The target is a DUF4325 domain-containing protein from Hyphomicrobiales.

Target sequence: MTALSAHTGSLPKRNSAIDQVDVGRDFSKTTGGRYRKLGPFSGEQFRQEWLVPKMKSAIETGERFRVRIDTVSRSYQPSFLDEAFAGLVRDEGFSKPDVQRLLVIVSDEPRFQKYKALAESYINSVN

Starting nanobody, numbered sequentially along its chain: QVQLQESGGGLVQAGGSLRLSCTVSGRTFSLKTMGWFRQAAGKGREFVAAMRWSDGKTYHTDSVKGRFTISKDSAKNTMYLQMNSLKPEDTAVYYCAHSYAYNKPGEEKRYDNWGQGTQVTVSS

The two are predicted to dock like this:
């Protein structure tokens, strides 16, 4: 049985459980800082527009979703990662166990693995 | 997706009591926070009470604290609002609501699904 992504506009790929969110493709190649008020493509904006809808869908279905972070053209600001990912628990009220269970941060590029680890650390550190 | 249905509204004299029910159907395994809101004629919808589904922790707005009690029957996926010592100012349409998150109780925008409402009228 094959599952297809809702965003397949080109040739279907084998194992259509590909990334449900892709930061560089869906949001911005050049992500900004923490808050909308500080500039475009902020962690706050990404959280609200992309992560929250996917979290709600994942909670409803019980199925994980993947967020690919290695498709941007430059480094992430730590404040972007904290606001986007830890903000799911801190500011949106999702439970930490749900975020840890349902949200999968993905990087195949070695140089982005530190950002995956940092984002996961921020989630884990929320009281 | 979850669906919510309120019942138990009606007309009651001041000082009386009513019990509202909110029955949840659909994908009920996703219940996190359930809440009651009310809307008096010509006013915005305001928070009344909420319950964290996992452990039953409750929250009440100050004007109903001590008079209203929120409770649940997890086996029936039903939330209740026991309203005692009712006052004319409690007259409103009462709504139950559900969130996929553990919300701050007073933030209406944090609730994802809403019932149609049930009228409570308290006569003096």
């Amino acid at each position: 049985m094959t599952a297809l992504s809702a965003h397949t506009g080109s040739l279907p790929k084998r194992n259509s459980a590909i990334d449900q969110v892709d930061v560089g493709r869906d949001f911005s190649k050049t992500t900004g800082g923490r808050y909308r008020k500080l500039g475009p493509f902020s962690g706050e904006q990404f959280r609200q527009e992309w992560l929250v809808p996917k979290m709600k869908s994942a909670i409803e279905t019980g199925e994980r979703f993947r967020v690919r972070i290695d498709t941007v053209s430059r480094s992430y600001q730590p404040s972007f990662l904290d606001e986007a990912f830890a903000g799911l628990v801190r500011d949106e009220g999702f439970s930490k166990p749900d975020v840890q269970r349902l949200l999968v941060i993905v990087s195949d590029e070695p140089r982005f693995q530190k950002y995956k680890a940092l984002a996961e650390s921020y989630i884990n550190s929320v009281n | 997706q979850v669906q919510l249905q309120e019942s138990g509204g009606g007309l009651v004299q001041a000082g009386g009591s009513l019990r509202l029910s909110c029955t949840v159907s659909g994908r009920t395994f996703s219940l996190k926070t359930m809440g009651w809101f009310r809307q008096a004629a010509g006013k915005g919808r305001e928070f009344v009470a909420a319950m964290r589904w996992s452990d039953g922790k409750t929250y009440h707005t100050d004007s109903v604290k001590g008079r209203f009690t929120i409770s649940k029957d997890s086996a029936k996926n039903t939330m209740y609002l026991q309203m005692n010592s009712l006052k004319p100012e409690d007259t409103a349409v009462y709504y139950c609501a559900h969130s996929y998150a553990y919300n701050k109780p007073g933030e209406e925008k944090r609730y994802d699904n809403w019932g149609q409402g049930t009228q409570v009228t308290v006569s003096s």

All structures and binding outcomes described here are computed predictions, not measurements.

When it comes to the binder substitutions K32→W and N103→K, predicted binding gets worse. In the starting design, K32 in CDR1 forms a salt bridge with target D98, while N103 in CDR3 only grazes target E92. The mutant cannot be placed reliably on the target. Tryptophan cannot pair with a carboxylate as lysine does, which may explain the loss, although either substitution could contribute. The starting design remains the current lead.

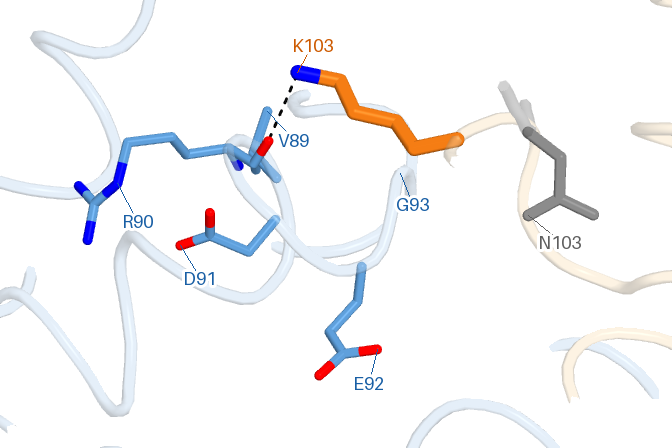
N103→K near target E92 and G93, with the old side chain gray, the new one orange and target residues blue. Dashes in these pictures mark polar contacts in a single prediction; only those that persist from model to model count as bonds in the text.

The modelled grip of the mutant carrying R27→K and Y102→T tightens. In CDR1, K27 rests against target E60 as the arginine did. In CDR3, T102 gives up the tyrosine's packing against target S95, but keeps the main-chain hydrogen bond to target G93 and adds further bonding to that backbone. A short hydroxyl side chain plausibly suits this loop, though its effect is not isolated. Elsewhere, binder K32 now lies near the like charge of target R101. This mutant becomes the current lead.

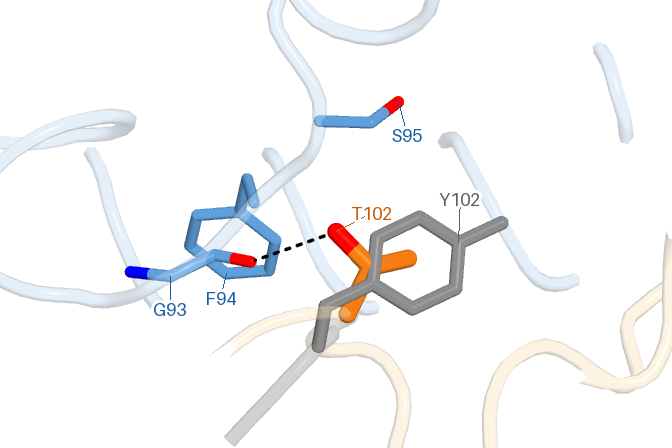
Y102→T beside target G93, F94 and S95.

For K32→Y, N103→Q and D112→T together, the computed verdict is strongly detrimental. In the current lead, K32 pairs with target D98, N103 lies against target G93, and D112 in CDR3 pairs with target K56. No dependable binding mode emerges for the mutant, perhaps because both salt bridges lose their charged binder partner. The substitutions are dropped.

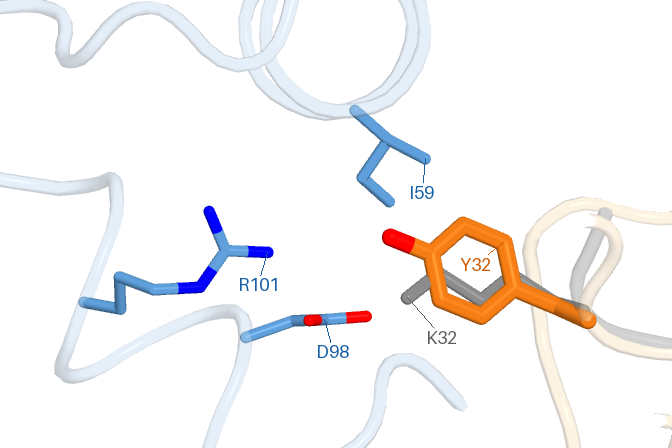
K32→Y, overlaid on the earlier pose, with target I59, D98 and R101.

Introducing A101→T and D112→L sharply lowers predicted affinity. Binder A101 sits against target G93, where a branched side chain may be crowded, and leucine cannot reproduce the salt bridge from D112 to target K56. Either could explain why the mutant finds no convincing fit, and the current lead stands.

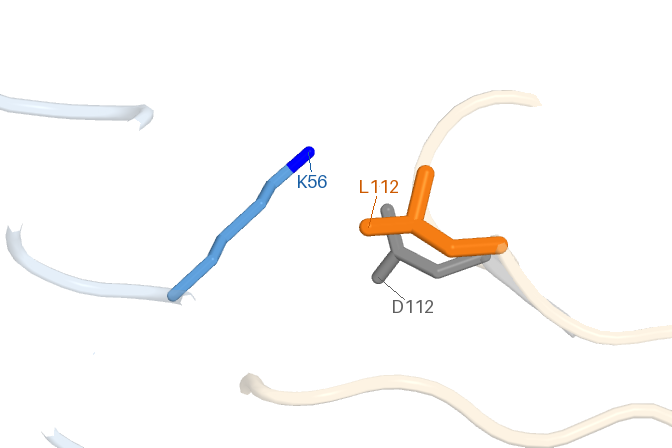
D112→L, overlaid on the earlier pose, with target K56.

With F29→V, S30→D and Y100→E, modelled binding gets much worse. The original residues gather around a target helix: F29 against its E60 and T61, S30 against its I59 and E60, and Y100 across its K56, I59 and E60. The mutant's placement is uncertain, but it removes aromatic surface and would bring negative charges near target E60, both plausible costs. It is set aside.

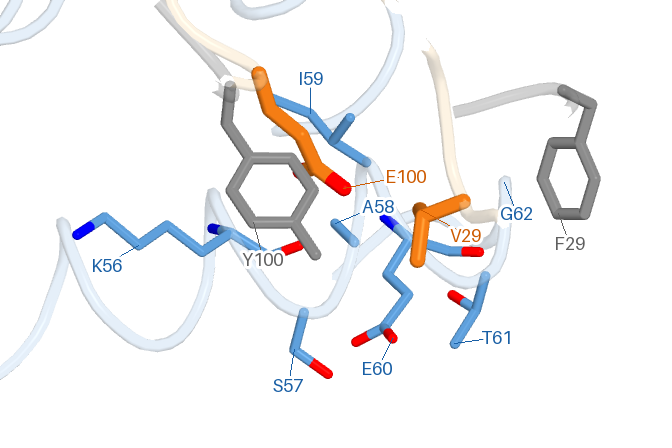
Y100→E and F29→V, overlaid on the earlier pose, along target K56 to G62.

The predicted grip of the F29→I, T102→N and R110→E mutant loosens greatly. In the current lead, F29 touches target E60 and T61, T102 bonds to target G93, and R110 in CDR3 hydrogen-bonds to the backbone of target D91 and E92. Glutamate at 110 would face acidic residues without arginine's hydrogen-bond donors. That is a likely liability, though no reliable structure confirms it. The current lead is unchanged.

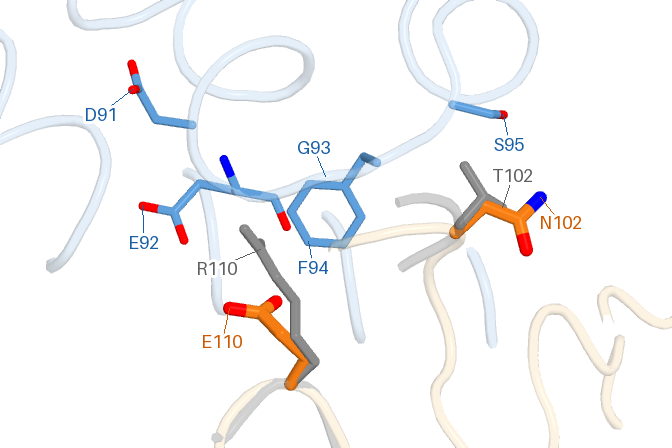
R110→E and T102→N, overlaid on the earlier pose, along target D91 to S95.

For F29→G with N103→Q, the computed verdict is strongly beneficial. Binder position 29 gives up its packing against target E60 and T61 and makes no lasting contact. Q103 still lies against target G93, as N103 did, but now forms a main-chain hydrogen bond with it and also bonds to the backbone of target F94. Glutamine's extra methylene may give its amide the necessary reach, while glycine may let CDR1 settle differently. The credit cannot be divided, and both substitutions enter the current lead.

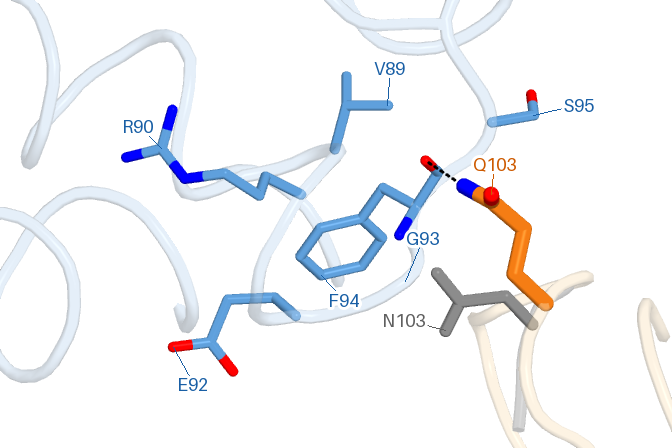
N103→Q among target V89, R90, G93 and F94.

Introducing S30→R and R110→K lowers the expected affinity. Binder R30 keeps the serine's contact with target I59, loses that with target E60, and brings a positive charge close to target R101. Binder K110 forms a salt bridge with target E92 but lacks arginine's hydrogen bonds to the backbone of target D91 and E92. The new ion pair apparently fails to offset the repulsion, the lost bonds, or both. Neither substitution is kept.

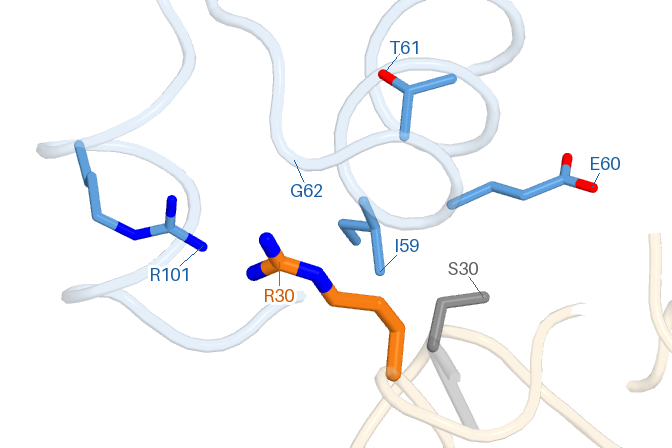
S30→R near target I59, E60 and R101.

When it comes to A101→V and D112→L, predicted binding gets far worse. Leucine again removes the charge that pairs with target K56, and valine adds branching where alanine meets target G93. The mutant has no trustworthy placement and is dropped. Since D112→L accompanies both threonine and valine at 101, the lost salt bridge could account for both results without any crowding.

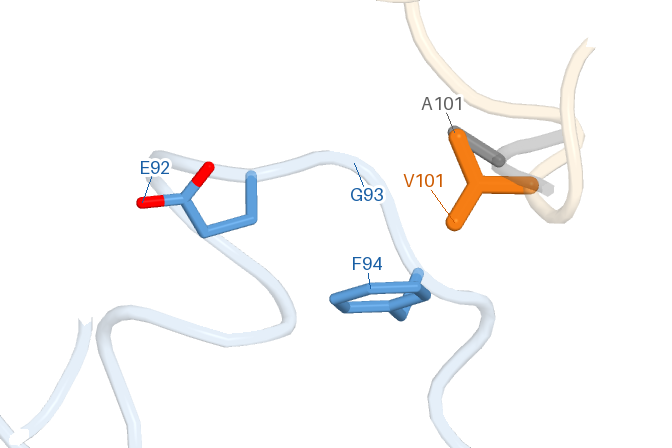
A101→V, overlaid on the earlier pose, with target E92, G93 and F94.

The modelled grip of the S30→R and K32→H mutant loosens markedly. Binder K32 lies against target I59 and pairs with target D98, whereas histidine is shorter and mostly uncharged at neutral pH. Arginine at 30 could again meet repulsion from target R101. Both explanations are inferences, as the new contacts cannot be resolved. The current lead stays.

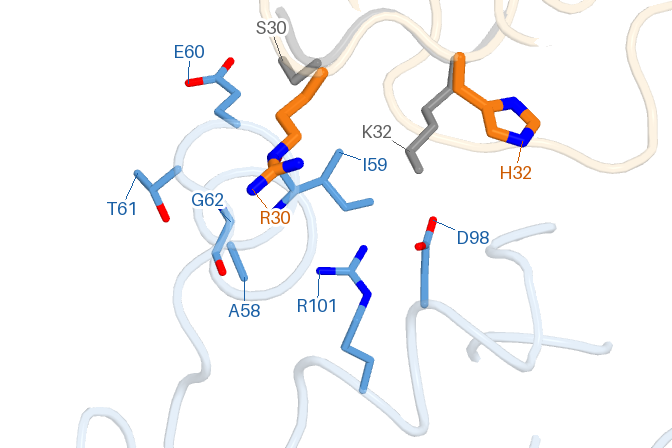
S30→R and K32→H, overlaid on the earlier pose, with target I59, E60, D98 and R101.

For S30→T, Y100→F and R110→S, the predicted verdict is severely detrimental. In the current lead, Y100 both covers the target helix and hydrogen-bonds to its E60. Phenylalanine keeps the ring but lacks the hydroxyl, serine at 110 is probably too short to reach the backbone of target D91 and E92, and threonine at 30 adds a branch beside target I59. No clear complex is available to separate these effects, and the mutant is discarded.

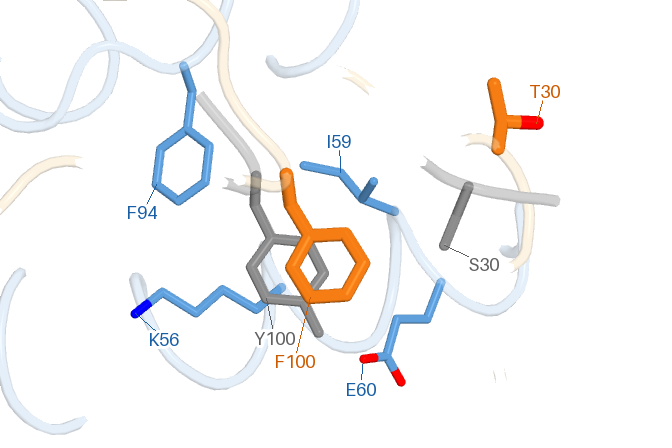
Y100→F and S30→T, overlaid on the earlier pose, with target K56, I59, E60 and F94.

Introducing S30→D, Y100→R and A101→F greatly lowers computed affinity. The mutant's orientation is unresolved, but the old contacts suggest several mismatches. Aspartate would sit by the acidic target E60, arginine by the basic target K56, and a phenyl ring where only a methyl group meets target G93. None is carried forward.

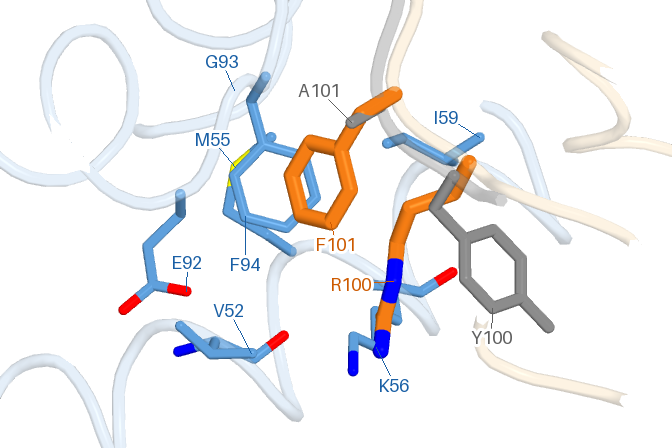
Y100→R and A101→F, overlaid on the earlier pose, with target K56, I59, G93 and F94.

With Y100→E and A101→Y, predicted binding gets much worse. Glutamate would replace the ring that covers target I59 and turn a hydrogen-bond partner of target E60 into a like charge. Tyrosine at 101 evidently does not compensate, perhaps because that position faces target G93 with little room to spare. The mutant yields no credible arrangement, and the current lead holds.

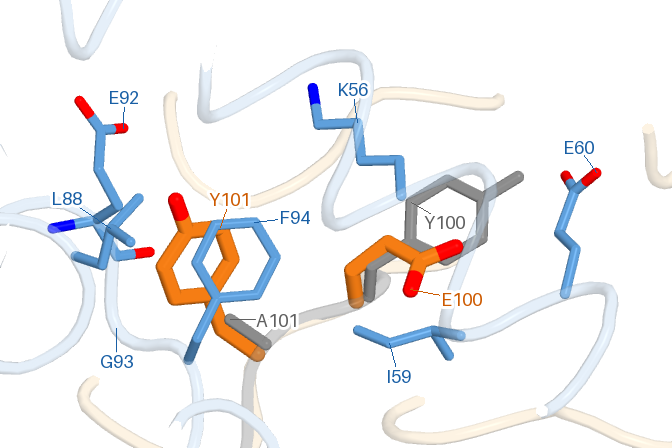
A101→Y and Y100→E, overlaid on the earlier pose, with target K56, I59, E60 and G93.

The computed grip of the Q103→V and D112→S mutant loosens sharply. Binder Q103 bonds to the backbone of target G93 and F94, and while valine could in principle keep a main-chain bond, its side chain offers no polar group. Serine at 112 also forfeits the salt bridge to target K56. Either loss may underlie the lack of a well-defined complex, and both substitutions are left behind.

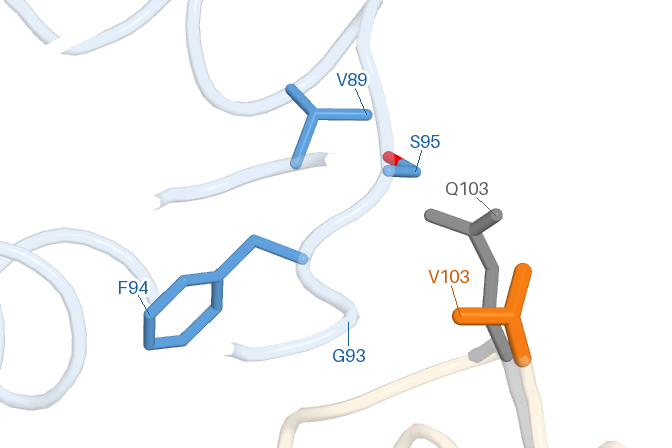
Q103→V, overlaid on the earlier pose, with target V89, G93, F94 and S95.

For Y100→D with K104→R, the modelled verdict is strongly detrimental. Aspartate is probably too small to span target K56, I59 and E60 as tyrosine does, and it may repel the last of these. Binder K104 in CDR3 hydrogen-bonds to the backbone of target R90, a role arginine could plausibly fill. Suspicion therefore falls mainly on position 100, though the mutant cannot be positioned with confidence. It is not retained.

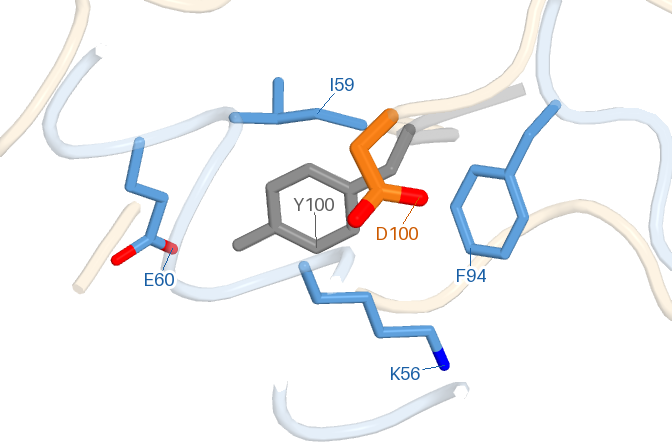
Y100→D, overlaid on the earlier pose, with target K56, I59, E60 and F94.

Introducing K27→R, Y100→N and Q103→L steeply lowers predicted affinity. Binder K27 now only brushes target E60, so its reversion seems the least likely cause. Asparagine removes the aromatic surface against the target helix, and leucine removes the amide beside the backbone of target F94. No reliable binding geometry results, and the current lead is kept.

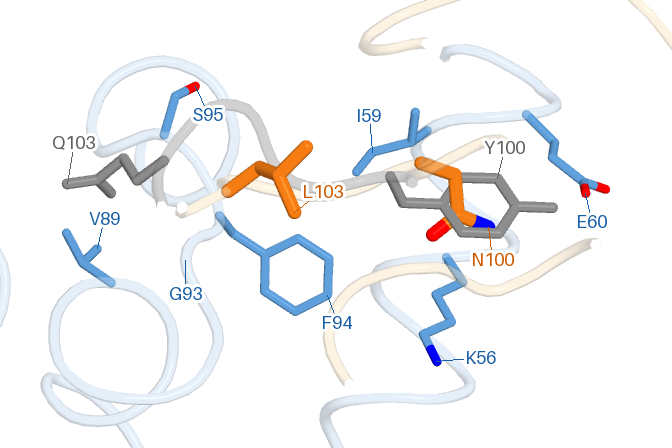
Y100→N and Q103→L, overlaid on the earlier pose, with target K56, I59, E60, G93 and F94.

The expected grip of the S30→F and Q103→L mutant loosens greatly. Leucine is close to glutamine in size, but its side chain cannot hydrogen-bond to the target loop. A rigid ring at 30 may also fit poorly where serine meets target I59 and E60. With the mutant's placement in doubt, neither cause is established, and it is set aside.

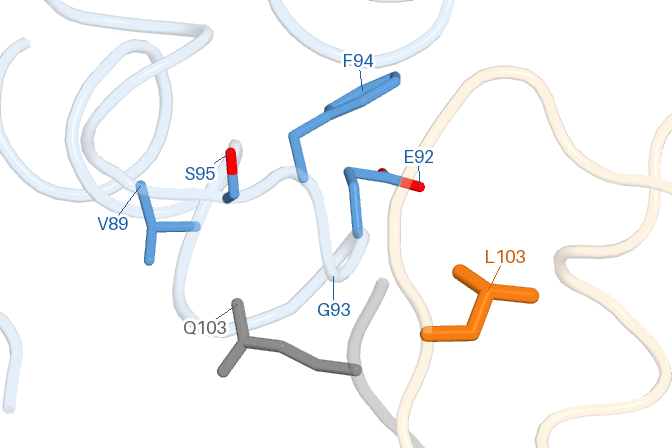
Q103→L, overlaid on the earlier pose, with target V89, G93 and F94.

When it comes to S30→M, K32→R and K104→Y, predicted binding gets better. Binder M30 lies against target I59 and E60 as serine did, now with a flexible nonpolar chain. R32 preserves lysine's contact with target I59 and salt bridge to target D98, along with its proximity to target R101. Y104 retains the hydrogen bond to the backbone of target R90 and adds packing against target G93. The gain plausibly comes from extra contact surface with the polar pairings intact, though no single substitution can claim it. This mutant becomes the current lead.

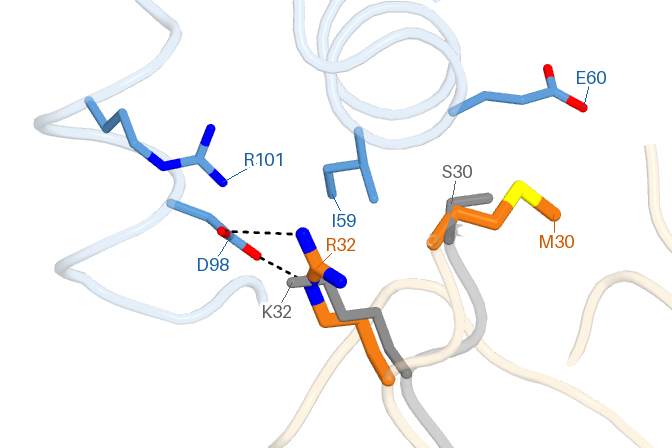
K32→R and S30→M with target I59, E60, D98 and R101.

The best design overall carries R27→K, F29→G, S30→M, K32→R, Y102→T, N103→Q and K104→Y. It is predicted to bind far better than the starting nanobody, and its interface is modelled with confidence.

Final sequence: QVQLQESGGGLVQAGGSLRLSCTVSGKTGMLRTMGWFRQAAGKGREFVAAMRWSDGKTYHTDSVKGRFTISKDSAKNTMYLQMNSLKPEDTAVYYCAHSYATQYPGEEKRYDNWGQGTQVTVSS

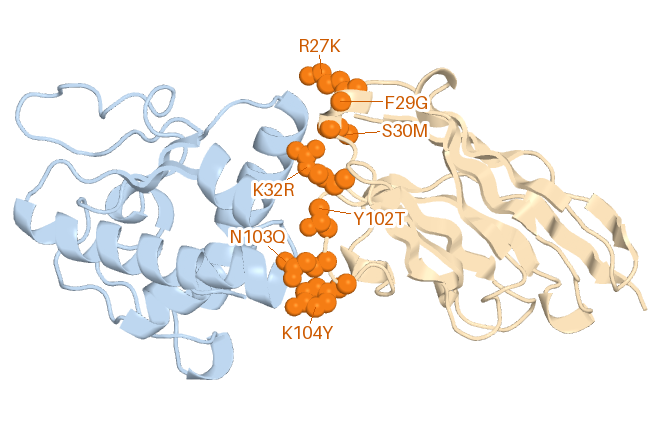
The final complex, with the target pale blue, the binder pale orange and side chains that differ from the start as orange spheres.

The predictions favor a binder whose CDR3 hydrogen-bonds to the target backbone from V89 to F94. In the best design, T102 and Q103 pair main chain to main chain with target G93, Q103 also reaches target V89 and F94, Y104 bonds to target R90, and R110 bonds to target D91 and E92. These positions appear to suit polar groups of the appropriate reach, with a small alanine beside them at 101. Against the target helix bearing K56, I59 and E60, the favored residues are tyrosine at binder position 100 and methionine at 30, while the ring at 29 is dispensable. Complementary charges complete the interface: lysine or arginine at 32 for target D98, and aspartate at 112 for target K56.

The predictions disfavor mutants that neutralize either salt bridge, replace Y100 or R110, enlarge A101, make position 103 nonpolar, or put a charge at 30. Because every mutant combines substitutions, these preferences are inferred from recurring patterns and are not established for any position alone.